# Side-chain swaps in a minibinder against a DUF721 protein

Target, a DUF721 domain-containing protein from an Actinomycetota bacterium: MKRVVTDFGDNGAMYAIHERWDEAVGSAISQHCRPRRLSKGELLVEVDHPGWATEVQYLEQDLLAKLVQLHPELDLRGIKVQVKRS

Starting 70-residue minibinder: NMVVNPDEFDPYPFTVQVLKRLDRASTRELERMARDTRDVIPAIKRYFPEFLSDFQRLYEEILRRLRELN

Predicted starting complex, target first:
């Protein structure tokens, strides 16, 4: 299959991250966490509960290493966490 | 028109799902994808204007694929 996601429009980096999100963070985390915005290599991740914010922050280096492995062209440098207001 | 709740709708996975299916979707599936994409564009223009050009291009890509199959 031809890959065109990273070249699609101004949002290509975020589309690429969404395409492989489950692979990057695993199904448990992906059910409670979603990428929201990418700015200057910092990925803002939104979580649905404060406990998941603690978990993502604890795993930050492992998650970032996986994201860099999957998306070397995006120059990802860090993860920030925000809790969704329900 | 499709009803879009801007608090529940996320343009990113919608776009990715369409893009992943373009090369393998049947004619019937492509027609449904085209209708769905067309029908959400008014809500994109209203609630997610920064995605409008992407969704217009997405619609054109689906139509291009339909022409290739016909």
């Amino acid at each position: 299959m031809k890959r065109v996601v990273t070249d699609f429009g101004d949002n290509g980096a975020m589309y690429a991250i969404h395409e492989r999100w489950d692979e990057a963070v695993g199904s448990a985390i992906s059910q409670h966490c979603r990428p929201r915005r990418l700015s200057k290599g910092e990925l803002l991740v939104e979580v649905d509960h404060p406990g998941w914010a603690t978990e993502v922050q604890y795993l930050e280096q492992d998650l970032l290493a996986k994201l860099v492995q999957l998306h070397p062209e995006l120059d990802l440098r860090g993860i920030k966490v925000q809790v969704k207001r329900s | 028109n499709m009803v879009v709740n801007p608090d529940e709708f996320d343009p990113y996975p919608f776009t990715v799902q369409v893009l992943k299916r373009l090369d393998r979707a049947s004619t019937r599936e492509l027609e449904r994808m085209a209708r769905d994409t067309r029908d959400v564009i008014p809500a994109i223009k209203r609630y997610f204007p920064e995605f409008l050009s992407d969704f217009q291009r997405l619609y054109e890509e689906i139509l291009r694929r339909l022409r290739e199959l016909n």

The site was mostly helical. Binder helices 1 and 3 covered target F8, N11 and Y15, and a binder loop reached R34 on a target strand. All structures and binding outcomes were computed, with no affinity measurements behind them. Each mutant was made from and compared with the parent sequence, the best design up to that point.

## 1. D10N/L58I

Binder D10 formed a salt bridge with target R34, and binder L58 lay against target F8. The swaps were predicted to be very harmful. No reliable complex emerged, possibly because the loop lost its charge or isoleucine fitted the aromatic ring poorly.

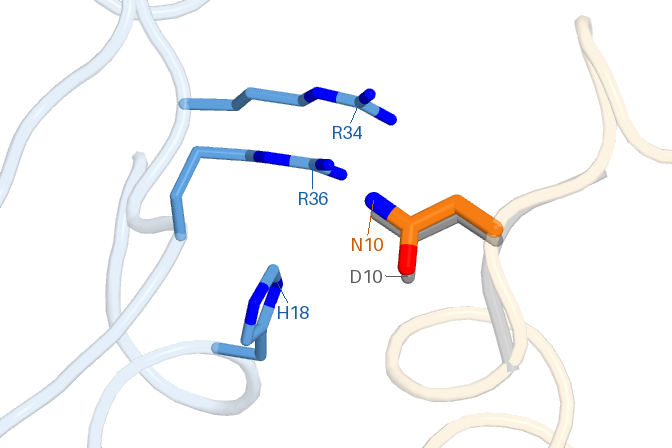
D10N overlaid on the parent pose near target H18, R34 and R36, with the old side chain gray, the new one orange and target residues blue. Throughout, dashed lines are the polar contacts of just the one model drawn; the text goes by what most predictions agree on, which may be fewer bonds.

## 2. P11V/Y12S/D23S/L58V

Binder Y12 nestled among target N11, M14, Y15 and H18, and binder L58 met target F8; the other two positions lacked steady contacts. This mutant was predicted to bind far worse and could not be placed confidently. Shrinking two packing residues probably removed buried surface.

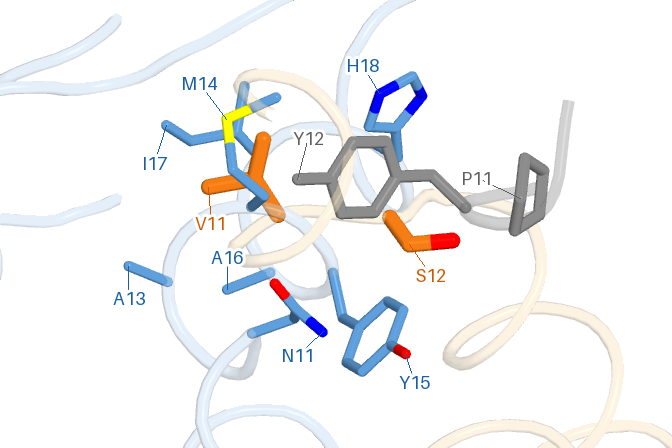
Y12S and P11V on the parent pose, near target N11, M14, Y15 and H18.

## 3. E50L/F51M/L58Y/E61L

Binder F51 rested on target N11, which binder E50 grazed; binder L58 and, faintly, E61 touched target F8. The predicted effect was strongly negative. The binding mode was uncertain, although tyrosine may have crowded target F8.

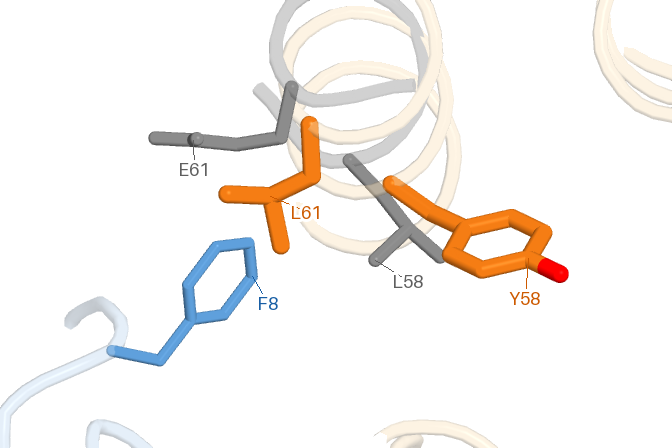
L58Y and E61L on the parent pose, beside target F8.

## 4. D10S/Y12E/F51H/D54I

These swaps altered the binder's salt bridge, two packing aromatics and D54, which hydrogen-bonded to target N11 and Y15. They were expected to hurt badly. No dependable pose remained, plausibly because packing and polar pairing were removed together.

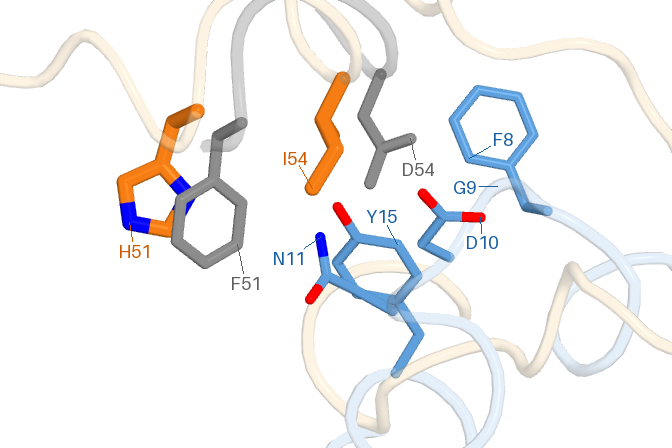
D54I and F51H on the parent pose, near target F8, N11 and Y15.

## 5. L19K/E61K

Binder L19, in helix 1, sat against target V5 and F8, while binder E61 skimmed the latter. The pair was predicted to weaken binding greatly. Binder K19 only brushed target E19, binder K61 had no steady partner, and binder R57 left target F8, although binder K20 gained a hydrogen bond to the target E19 backbone. The hydrophobic patch probably accommodated a charge poorly.

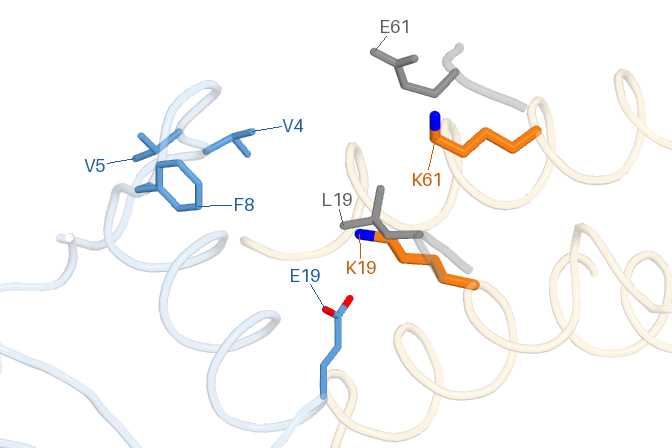
L19K and E61K with target V4, V5, F8 and E19.

## 6. L22I/D39E

Neither binder L22 in helix 1 nor D39 in helix 2 touched the target steadily. The swaps were predicted to be harmless but offered no clear gain and were not kept. Binder I22 reached target R3, apparently to little effect, and binder E39 stayed unengaged.

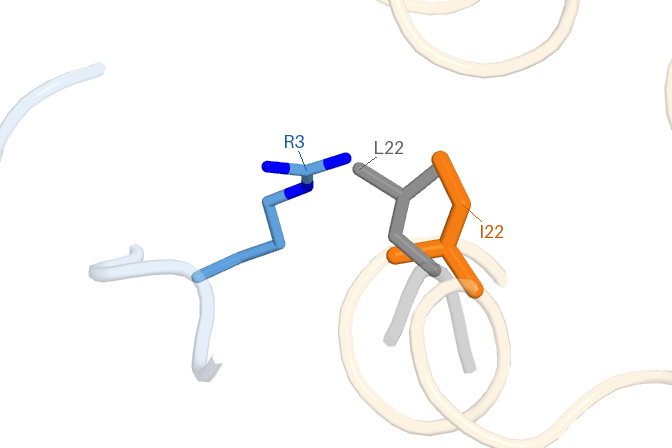
L22I beside target R3.

## 7. T15V/K20R

In helix 1, binder T15 contacted target F8 and Y15, and binder K20 grazed target M1 and E19. Predicted to bind better, this mutant became the parent sequence. Binder V15 packed against target Y15, while binder R20 lay along target E19 and hydrogen-bonded to its backbone. Replacing a hydroxyl with a methyl beside an aromatic ring may have helped, as may arginine's longer reach; neither was tested alone.

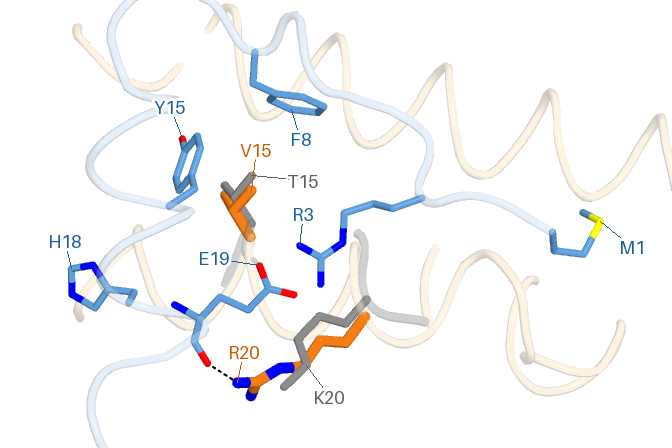
K20R and T15V with target M1, F8, Y15 and E19.

## 8. R20M/D23N/E61Q/R65K

Binder R20 held the target E19 backbone, binder D23 brushed target R3, and binder E61 and R65 had no steady contacts. The combination was predicted to be very harmful. It gave no trustworthy complex, perhaps partly because methionine cannot donate arginine's hydrogen bond.

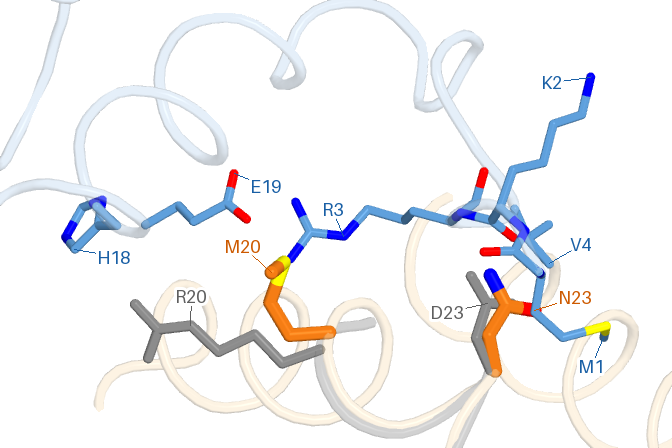
R20M and D23N on the parent pose, near target M1, R3 and E19.

## 9. R20Y/D23E

The binder residues facing target E19 and R3 became tyrosine and glutamate. Binding was predicted to be far worse, and the pose was unresolved. A rigid ring may have been unable to reproduce arginine's backbone contact, though D23E could also have contributed.

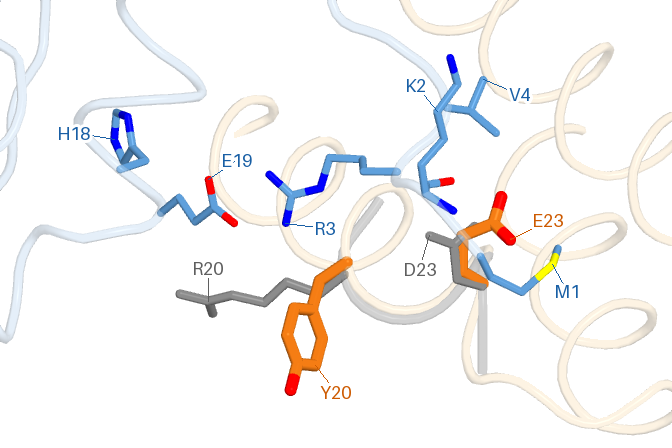
R20Y and D23E on the parent pose, near target M1, R3 and E19.

## 10. R57K

Binder R57, in helix 3, leaned on target F8. This single swap was predicted to strengthen binding and was carried forward. Lysine kept that packing and hydrogen-bonded to the target D7 backbone, while binder L19 gained contact with target M1. The slimmer side chain may have fitted this edge better.

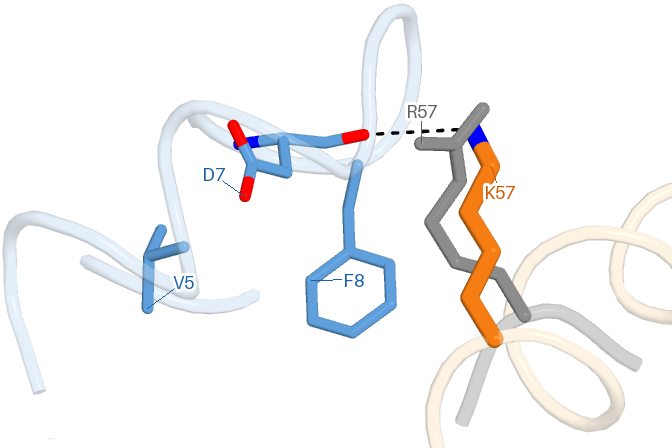
R57K with target V5, D7 and F8.

## 11. K57M

Methionine replaced the binder lysine that contacted target F8 and the D7 backbone. The predicted effect was neutral, so lysine stayed. Binder M57 packed against both residues without the hydrogen bond, suggesting that a flexible, unbranched chain mattered more than charge.

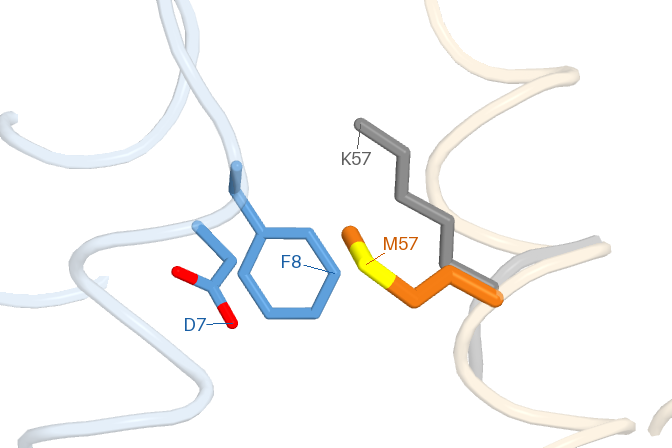
K57M with target D7 and F8.

## 12. D23W/D54W

Binder D23 lightly touched target M1; binder D54 sat against target F8 and Y15 and hydrogen-bonded to target N11 and Y15. The tryptophans were expected to hurt severely. No reliable pose was found, and the likelier cause was a bulky ring displacing the aspartate's hydrogen bonds at position 54.

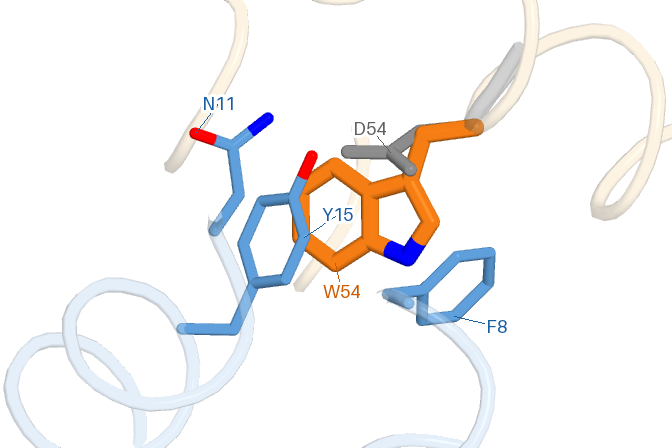
D54W on the parent pose, near target F8, N11 and Y15.

## 13. V15I

In the current parent sequence, binder V15 touched both target F8 and Y15. Adding one methylene was predicted to weaken binding greatly. Isoleucine retained only the target Y15 contact, which suggested that the space beside the two rings was too tight for it.

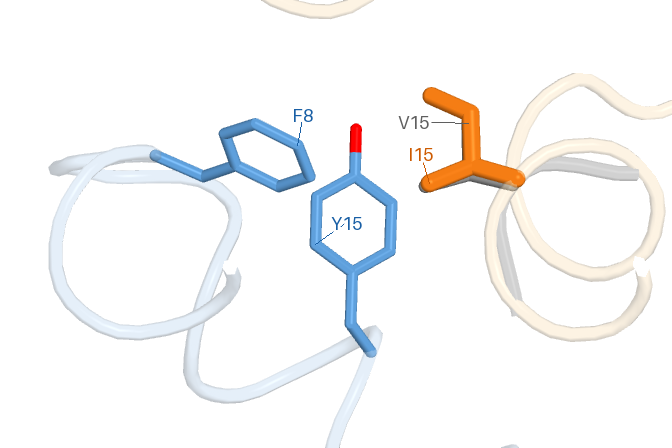
V15I with target F8 and Y15.

## 14. R20K/K57S/E61L/R64L

Binder R20 and K57 bonded to the target backbone at E19 and D7, binder E61 grazed target V4, and binder R64 lay near the like-charged target R3. The predicted effect was negative. Both hydrogen bonds disappeared and binder K20 scarcely reached target E19, although binder S57 and L61 contacted target F8. The losses apparently outweighed any relief of charge repulsion.

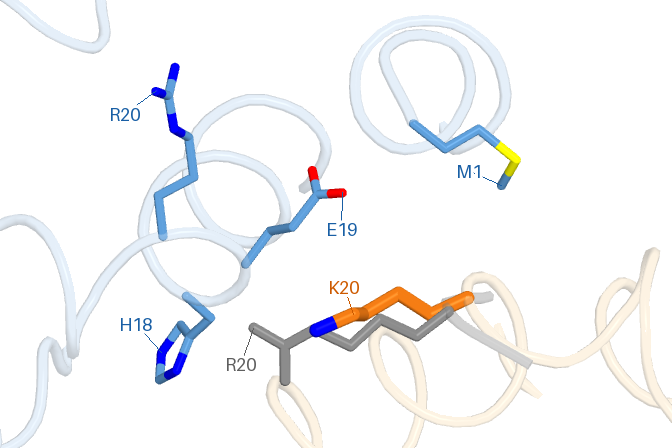
Binder R20K with target M1, H18, E19 and R20.

## 15. E8D/P13W/E50N/F51V

Binder E8, P13 and E50 made glancing contacts with target K84, H18 and N11, respectively, and binder F51 rested on target N11. The set was predicted to be helpful and entered the parent sequence.

Binder D8 formed a salt bridge with target K84, binder W13 packed against target H18, and binder N50 made backbone and side-chain hydrogen bonds with target N11. Binder V51 hardly touched the target. Binder residues 6–9 gained backbone hydrogen bonds to target R34 and R36, while binder D10 lost its salt bridge and binder L19 left target M1. Securing the loop along the target strand may explain the gain, but no swap was isolated.

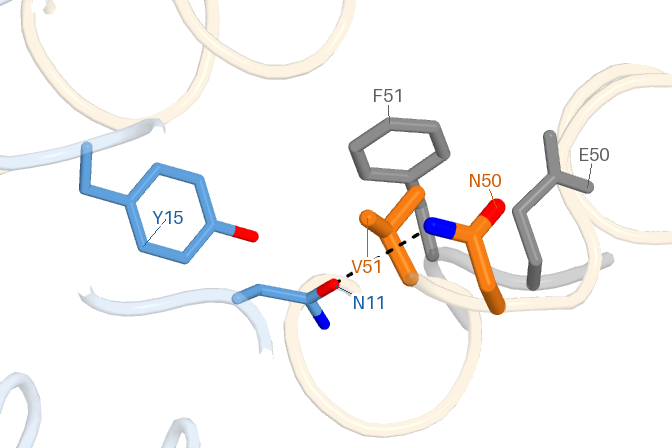
F51V and E50N with target N11 and Y15.

## 16. Y12W/W13P/K57P/E61K

Binder Y12 and W13 covered the target helix around H18, while binder K57 and E61 met target F8 and V4. The mutant was predicted to bind far worse, with no convincing complex. Proline may have disrupted helix 3, and tryptophan may have overfilled the tyrosine site.

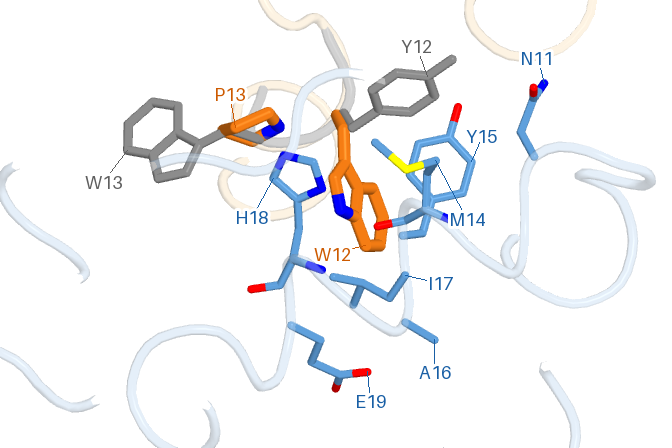
Y12W and W13P on the parent pose, near target N11, M14, Y15 and H18.

## 17. D10E

Binder D10 now packed against target H18 and hydrogen-bonded to it. Lengthening it was predicted to be harmful. Binder E10 lay on target R34 instead, and binder residues 6–8 lost their backbone bonds to target R34 and R36, although binder D7 gained one to target K84. The longer side chain probably shifted the loop off the strand.

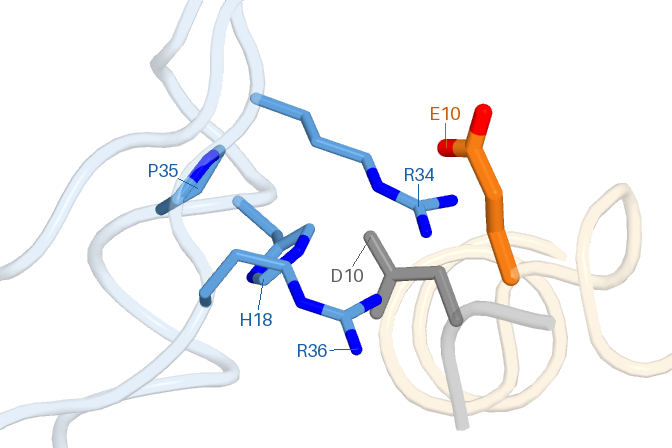
D10E with target H18, R34, P35 and R36.

## Final design and target preferences

Mutant 15 was the best overall: NMVVNPDDFDPYWFVVQVLRRLDRASTRELERMARDTRDVIPAIKRYFPNVLSDFQKLYEEILRRLRELN

It carried E8D/P13W/T15V/K20R/E50N/F51V/R57K, had a confidently modelled interface and was predicted to bind far better than the starting design.

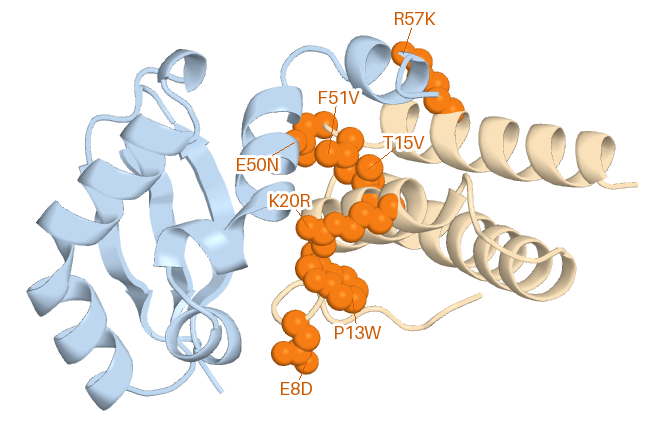
The final complex, with the target pale blue, the binder pale orange and side chains differing from the start as orange spheres.

The predictions favored a closely fitted hydrophobic core around target F8 and Y15, formed by binder Y12, V15, V16 and L19, with W13 against target H18. Polar contacts bordered it: binder N50 and D54 at target N11, and binder R20 at the target E19 backbone. Binder position 57 suited flexible lysine or methionine. In the binder loop, short aspartates at 8 and 10 accompanied backbone pairing with target R34 and R36.

The clearest changes to avoid, each tested alone, were isoleucine at binder position 15 and glutamate at 10. Combined swaps also argued, less directly, against a charge at 19, replacement of binder Y12, R20, D54 or L58, and proline within helix 3.